The target is a bacterial ATPase AAA-type core domain-containing protein.

Target sequence: METQIKDSLITLLDAIKASNGTVVVDEMEKLDKFLDEGRTTLHPQLVHFLEKRSYAKAVMFLGGESDIPVGICGGRAGRPAGN

Starting nanobody, numbered sequentially along the chain: QVQLVESGGGLVQPGGSLRLSCVASGFTLESDPFLLIGWFRQAPGKEREGLSRIVNFLGGTTSYSDSVKGRFTISRDNAKNTVYLQMNSLKPEDTAVYYCARSLSAIFSAENYDYWGQGTQVTVSS

Co-folded model of the target and the binder:
């Protein structure tokens, strides 16, 4: 389910950038169906982001960059490159 | 309080046209970018069927069910706080009570709509 949610969120955000409102509404419907199905099994923070339609935050939550533990790549709380 | 009031129903011959209006009060159509207004109908002995919806996003994005696509057009006038359904090429099977409804859910089913109008009768008959 989380993979399908992430794919739908990316498609939705791309559609917003392209001003493709039909795709935006279609993906919003898919995401609301996933939310209804997964409300008790998905991570509560993801449920909150989907309920608030905080789609960019939901992508970042699922995308893994914000989930990289500080200790894995040298134990620092910082960006590895590109300041 | 939130209210939706439909008007514009009536008797029309097959092939005719009608324009339904849905006037909102207690909220503005542009208050939330993801607010949806939908048109539904219920024919005798049938369940409520979703026909068309409009969401505020991108200046008003529309979608249609296959049964009405190409014949019906949803539109909105934010200054009048009104949503319209233009119905063309009407058929006897379009005979039903027509409802407008509001939701914050993008799922297009009657159970996901939280405020409903009283309905307006459309009868398509010779």
């Amino acid at each position: 389910m989380e993979t399908q949610i992430k794919d739908s969120l990316i498609t939705l955000l791309d559609a917003i950038k392209a001003s493709n409102g039909t795709v935006v509404v279609d993906e919003m419907e898919k995401l609301d169906k996933f939310l209804d199905e997964g409300r008790t099994t998905l991570h509560p923070q993801l449920v909150h982001f989907l309920e608030k339609r905080s789609y960019a935050k939901a992508v970042m939550f699922l995308g893994g960059e914000s989930d990289i533990p500080v200790g894995i790549c040298g134990g620092r709380a910082g960006r590895p490159a590109g300041n | 309080q939130v209210q939706l009031v439909e008007s514009g129903g009536g008797l029309v011959q097959p092939g005719g046209s009608l324009r339904l209006s849905c006037v909102a009060s207690g909220f503005t159509l542009e208050s939330d970018p993801f607010l949806l207004i939908g048109w539904f109908r219920q024919a005798p002995g049938k369940e409520r069927e979703g026909l068309s919806r409009i969401v505020n996003f991108l200046g008003g994005t529309t979608s249609y069910s296959d049964s009405v696509k190409g014949r019906f057009t949803i539109s909105r006038d934010n200054a009048k706080n009104t949503v319209y359904l233009q119905m063309n090429s009407l058929k006897p099977e379009d005979t039903a009570v027509y409802y407008c409804a509001r939701s914050l859910s993008a799922i297009f089913s009657a159970e996901n709509y939280d405020y409903w109008g009283q309905g307006t009768q459309v009868t398509v008959s010779s």

All structures and outcomes here are computed, so a prediction, not an experiment, settles each answer.

Tighter or looser binding after N112→K in the binder's CDR3?

Prediction: Tighter. N112 only grazes target D36, whereas the longer, positively charged lysine forms a salt bridge with it, which probably explains the gain. This candidate becomes the template, the design that swaps are made on and compared with.

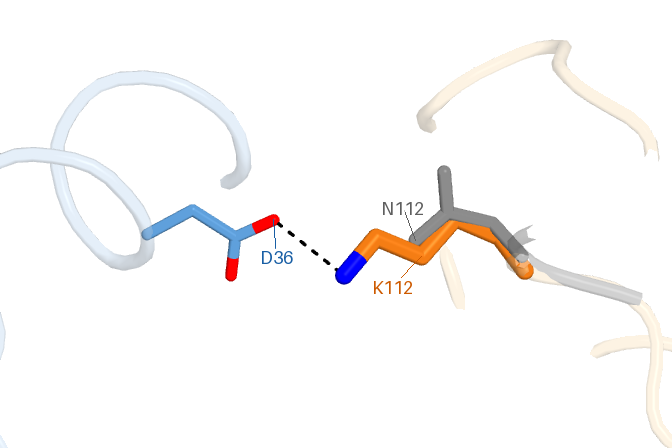
N112→K beside target D36, with the old side chain gray, the new one orange and target residues blue. Each close-up shows one of several predicted models, with close polar atoms joined by dashes; a bond that most other predictions lack is treated as absent in the text.

Would R53→K in CDR2 with I107→L in CDR3 be a step backward for this binder?

Prediction: Yes, a long one. In the template, binder R53 forms a salt bridge with target E29, and I107 rests against target D32 and K33. The candidate cannot be placed reliably on the target, and neither swap can be blamed separately.

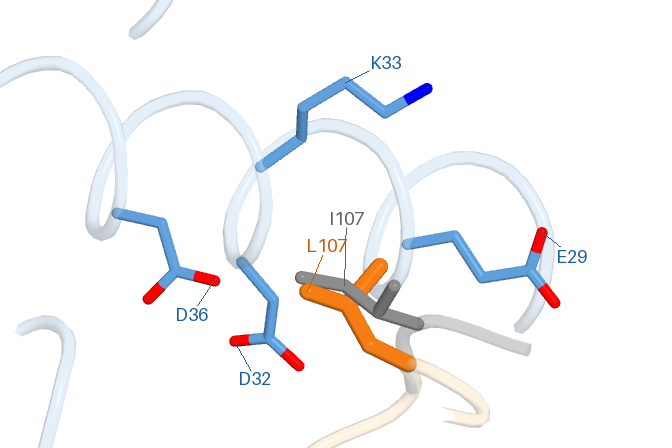
I107→L with target E29, D32, K33 and D36.

Up, down, or flat: binding after the binder's R53→V?

Prediction: Far down. Valine is short and uncharged, so it cannot replace arginine's salt bridge to target E29. No dependable binding arrangement emerges, suggesting that the arginine anchors the interface.

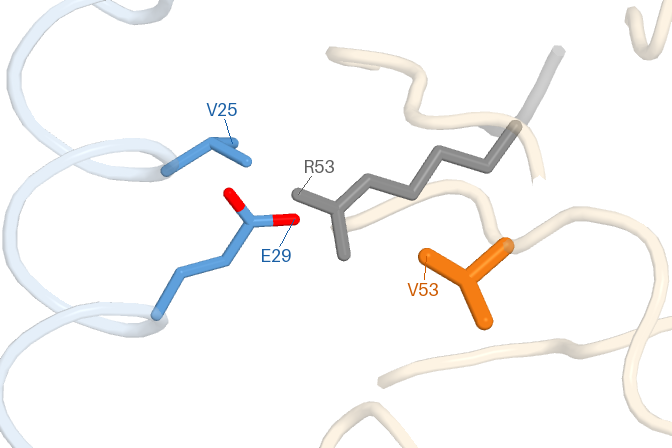
Binder R53→V near target V25 and E29.

Does F34→L in CDR1 with F57→I in CDR2 help, hurt, or do neither?

Prediction: It helps, and the binder shifts on the target. Position 34 trades target M28 and A77 for K52 while staying against target R53. Position 57 leaves target I16, keeps V24 and reaches M28 and Y55, greasy neighbors that plausibly suit isoleucine. Elsewhere, binder S63 meets target V25, while L58 and A106 let go of target S19 and E29, respectively. Both swaps enter the template, their separate contributions unknown.

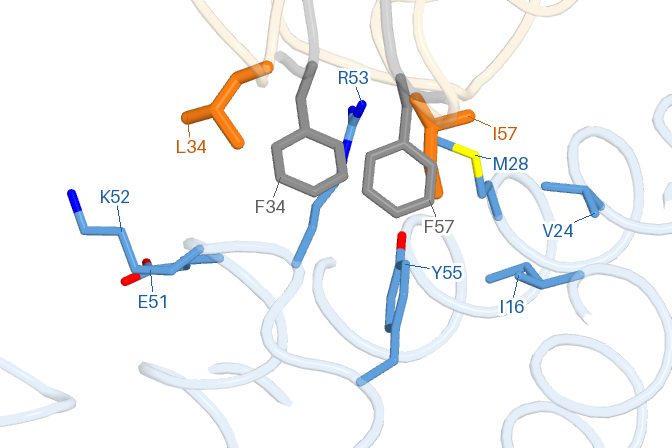
F34→L and F57→I, the old binder overlaid on the new pose, with target V24, M28, K52, R53 and Y55.

Briefly, what do I57→L and T61→S in CDR2 do to binding?

Prediction: Next to nothing. L57 keeps target V24 but loses M28 and Y55. Serine, lacking threonine's methyl group, keeps target G21 but loses V25. Binder A106 regains target E29, though the contacts do not clearly explain why the losses cost so little. The template stays.

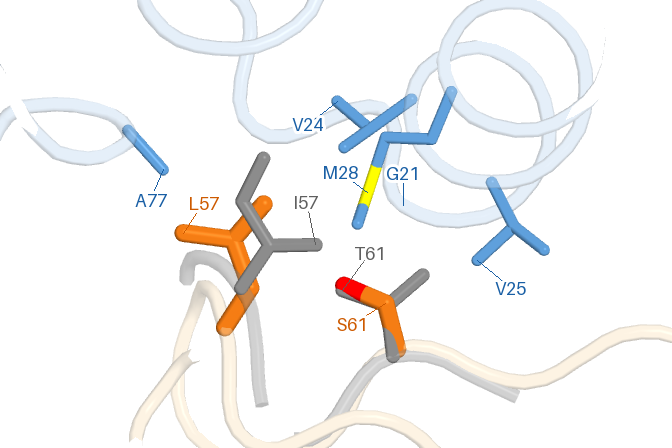
I57→L and T61→S, the old binder overlaid on the new pose, with target G21, V24, V25 and M28.

Is binding tighter or looser after I57→M?

Prediction: Neither, really. Where isoleucine touches target V24, M28 and Y55, methionine retains only M28. The position seems to tolerate various nonaromatic, hydrophobic side chains, and the template keeps I57.

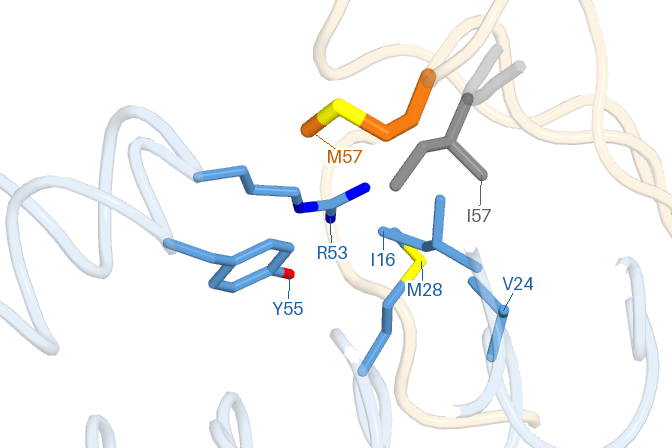
I57→M among target V24, M28 and Y55.

Would L34→D set the binder back?

Prediction: No, it is more like standing still. Leucine lies against target K52 and R53, while aspartate forms salt bridges with target R53, R76 and R79. The cost of stripping water from these charges may cancel their attraction. The swap is not kept.

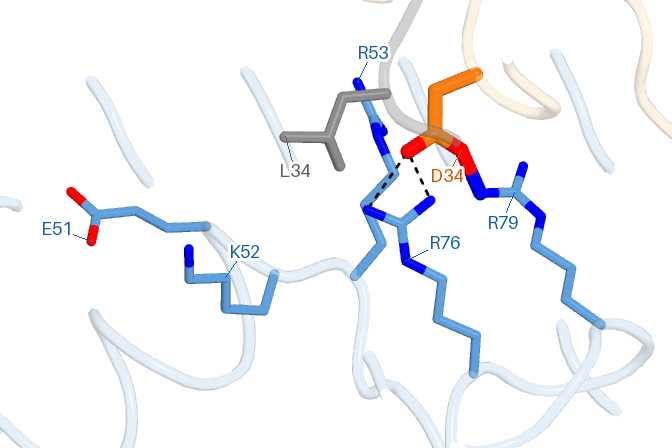
L34→D with target K52, R53, R76 and R79.

Does binding go up, go down, or stay flat after L36→E in CDR1?

Prediction: Down. Leucine only brushes target R53, and glutamate finds no lasting partner, while contacts rearrange in CDR2 and CDR3. An unpaired charge at the interface may be the cost.

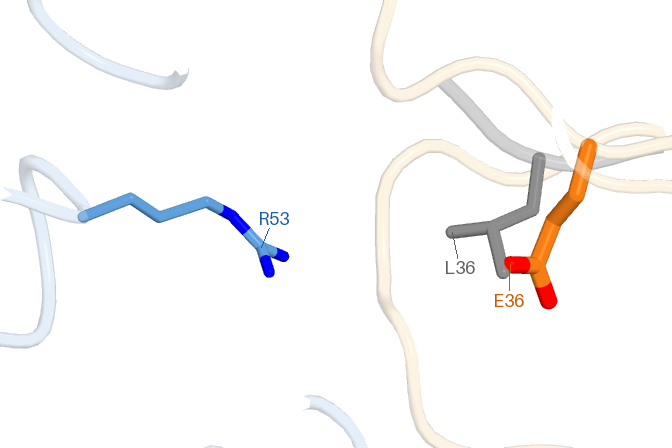
L36→E near target R53.

Rate the binder's R53→K on its own: helps, hurts, or neutral?

Prediction: Hurts badly. Lysine still forms the salt bridge with target E29, so the contacts do not explain the drop. Arginine's longer reach and flat, hydrogen-bonding tip may supply something that charge alone cannot.

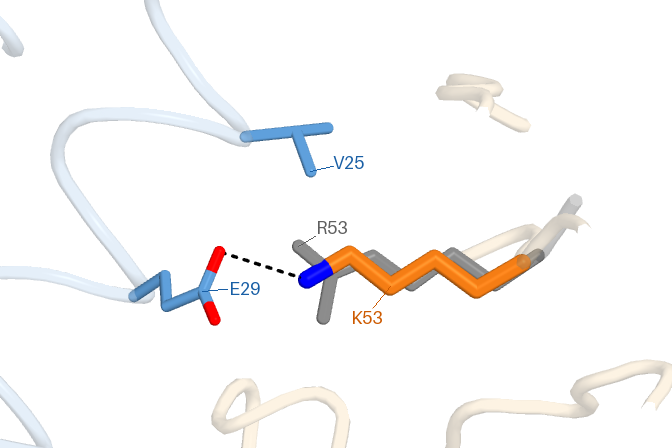
Binder R53→K near target V25 and E29.

In short, how do I57→Y and I107→Q affect binding?

Prediction: They impair it. Tyrosine keeps target V24, M28 and Y55 and adds I16. Glutamine stays on target D32 and K33, reaches E29, and hydrogen-bonds to D36 and the D32 backbone. Burying polar groups may cost more than these contacts return, but the swaps are not separated here.

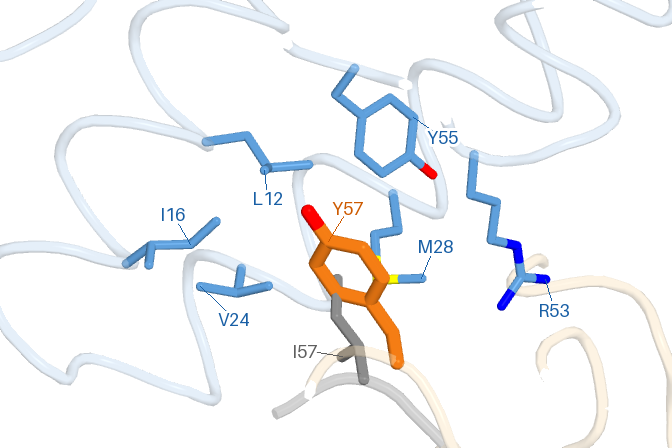
I57→Y among target I16, V24, M28 and Y55.

Tighter or looser binding after L34→F and L36→F?

Prediction: Tighter. F34 exchanges target K52 for M28 and keeps target R53. Position 36, previously just skimming target R53, now lies against V25 and M28, so the rings plausibly cover this hydrophobic helix face better. Binder L58 and A106 recover target S19 and E29, while S63 leaves target V25. The swaps join the template as a pair.

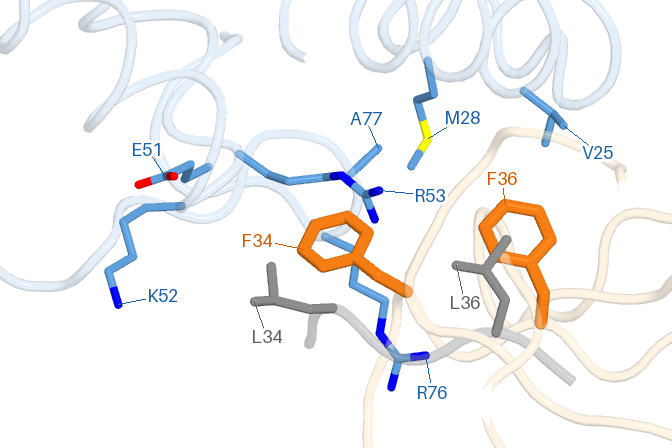
L34→F and L36→F with target V25, M28 and R53.

Would T61→L with K112→N be a step backward?

Prediction: Yes, binding worsens. Asparagine gives up the salt bridge to target D36, undoing the earlier favorable swap. L61 adds target V24 to G21 and V25, but binder F36, I57 and L58 lose their holds on target V25, V24 and S19, respectively. Either swap could contribute.

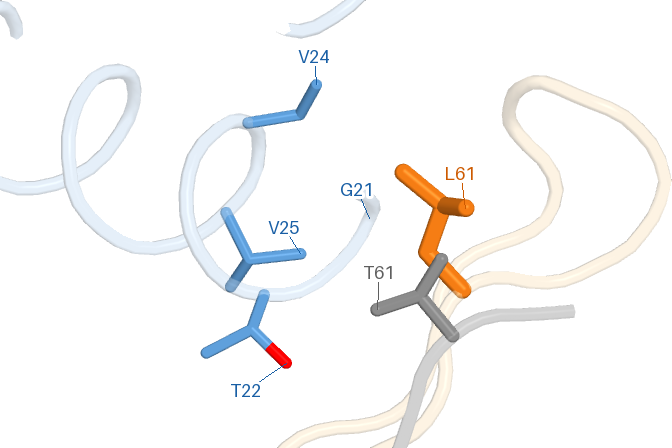
T61→L beside target G21, T22, V24 and V25.

Up, down, or flat: binding after P33→E and F34→Y in CDR1?

Prediction: Flat. Neither proline nor glutamate at 33 engages the target consistently. Tyrosine sits on target M28 and R53 as phenylalanine does, its hydroxyl apparently adding little. The template is unchanged.

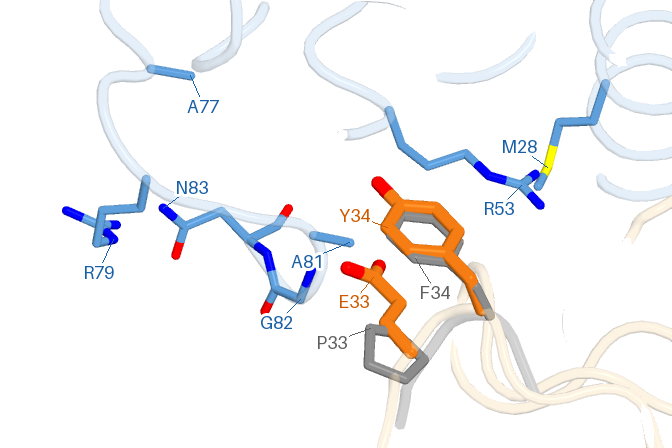
P33→E and F34→Y with target M28, R53, A77 and R79.

Is I107→Y helpful, harmful, or neutral?

Prediction: Very harmful. Isoleucine fits against target D32 and K33, and tyrosine abandons both for E29. The ring is probably too bulky for this spot on the helix.

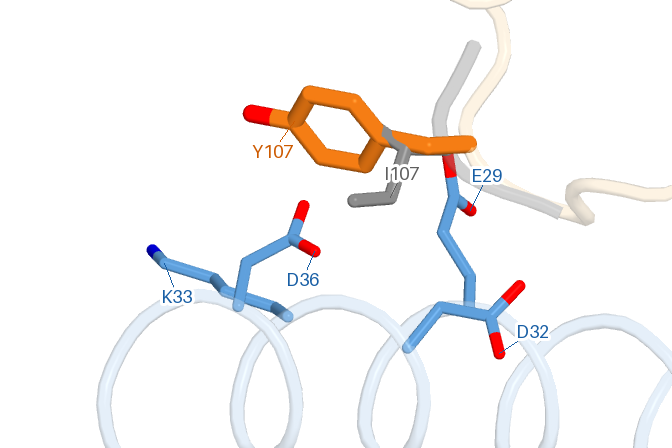
I107→Y beside target E29, D32, K33 and D36.

Briefly: S105→G in CDR3 and binding?

Prediction: It impairs binding. Both residues make only glancing contact with target D32 and R53, so the contacts offer no explanation. Glycine may make the loop too flexible.

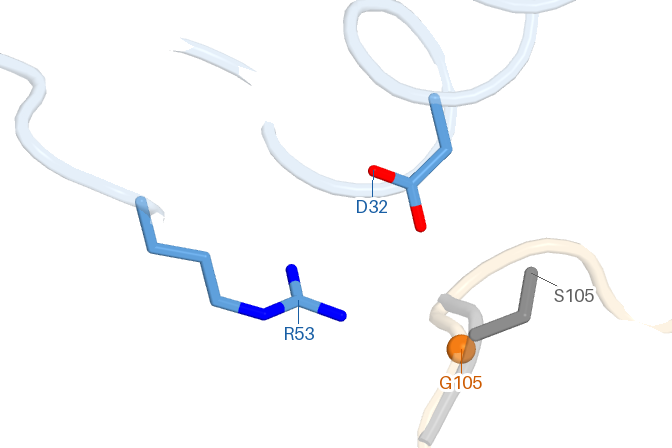
S105→G near target D32 and R53.

Does binding tighten or loosen after T61→M in CDR2 and F108→K in CDR3?

Prediction: It loosens. Methionine touches target G21 and V25 as threonine does. Lysine preserves the backbone hydrogen bond from 108 to target E29 and adds side-chain contact and a salt bridge there, while binder R53 loses its own bridge to E29. The lysine may be displacing a more valuable partner.

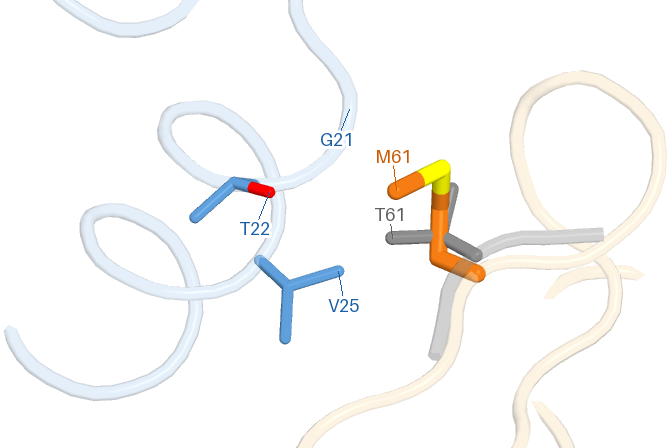
T61→M beside target G21, T22 and V25.

Would the binder lose ground with L58→Y in CDR2 and I107→M in CDR3?

Prediction: Yes, binding weakens. Tyrosine extends leucine's contact with target S19 to N20 and G21 and hydrogen-bonds to the I16 backbone. Methionine retains target D32 and K33. These contacts leave the decline unexplained, though a flexible methionine may fit less snugly than isoleucine.

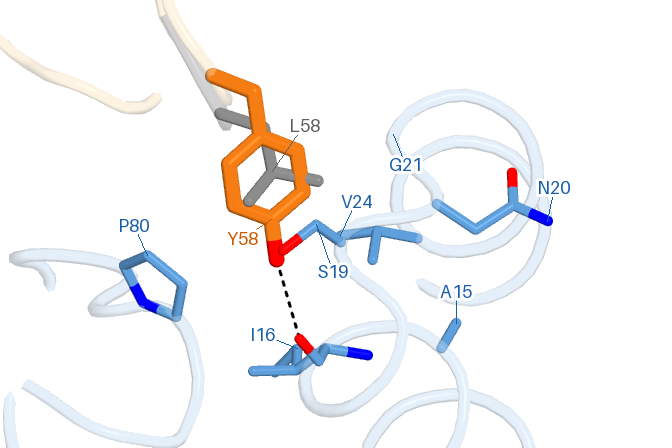
L58→Y with target I16, S19, N20 and G21.

Is binding up, down, or flat after I57→Y and L58→Q?

Prediction: Down. Position 57 keeps target V24 but loses M28, and position 58 comes away from target S19. Together, the more polar side chains seem to cover this patch less well.

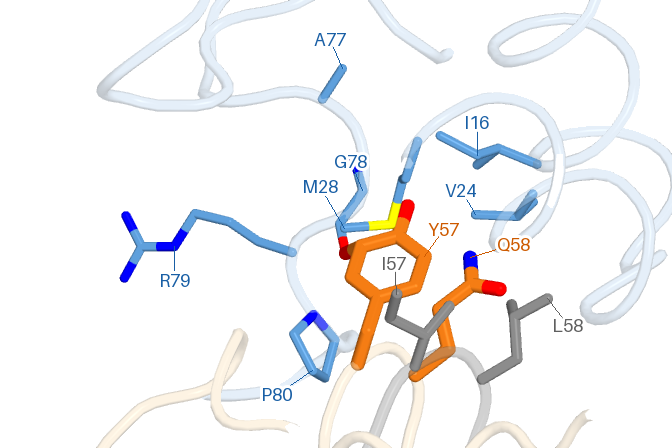
I57→Y and L58→Q with target I16, V24 and M28.

Rate T61→V with I107→L: helps, hurts, or neutral?

Prediction: Hurts severely. Valine keeps target G21 and V25, and leucine adds target E29 to D32 and K33, while binder F36 slips off target V25. Isoleucine's branching may matter, since both candidates carrying L107 fare very poorly, but that swap is never tested alone.

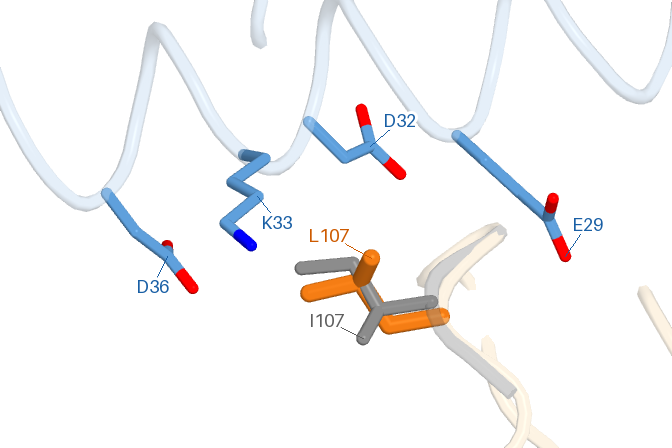
I107→L beside target E29, D32, K33 and D36.

Which candidate ranks highest overall?

Prediction: The template carrying L36→F, F57→I and N112→K, with position 34 back at phenylalanine. It ranks far above the start, and its interface is modelled with confidence.

Its sequence: QVQLVESGGGLVQPGGSLRLSCVASGFTLESDPFLFIGWFRQAPGKEREGLSRIVNILGGTTSYSDSVKGRFTISRDNAKNTVYLQMNSLKPEDTAVYYCARSLSAIFSAEKYDYWGQGTQVTVSS

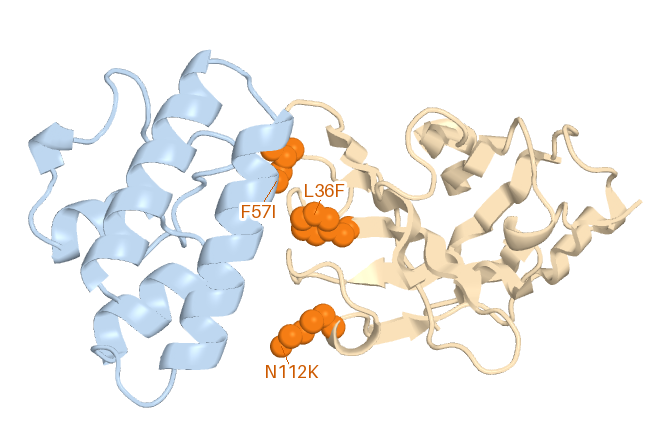
The whole final complex, target pale blue and binder pale orange, with side chains that differ from the start as orange spheres.

What does this target want from a binder?

The predictions favor positive charges placed precisely along its acidic helix: arginine specifically at binder 53 for target E29, and lysine at 112 for target D36. They also favor isoleucine at 107 against target D32 and K33, and serine over glycine at 105. That loop makes backbone hydrogen bonds from binder L104, A106 and F108 to target R53, D32 and E29, respectively.

Over target V24, V25 and M28, the predictions favor hydrophobic cover from binder F34, F36 and I57, flanked by L58 on target S19 and T61 on target G21 and V25. Binder position 34 is fairly forgiving, and 57 accepts methionine or, alongside S61, leucine.

They argue against replacing binder R53 or I107 and against glutamate at 36. From paired swaps only, they also disfavor tyrosine at 57 and a lysine at 108 that competes for target E29. Extra contacts alone do not ensure tighter predicted binding.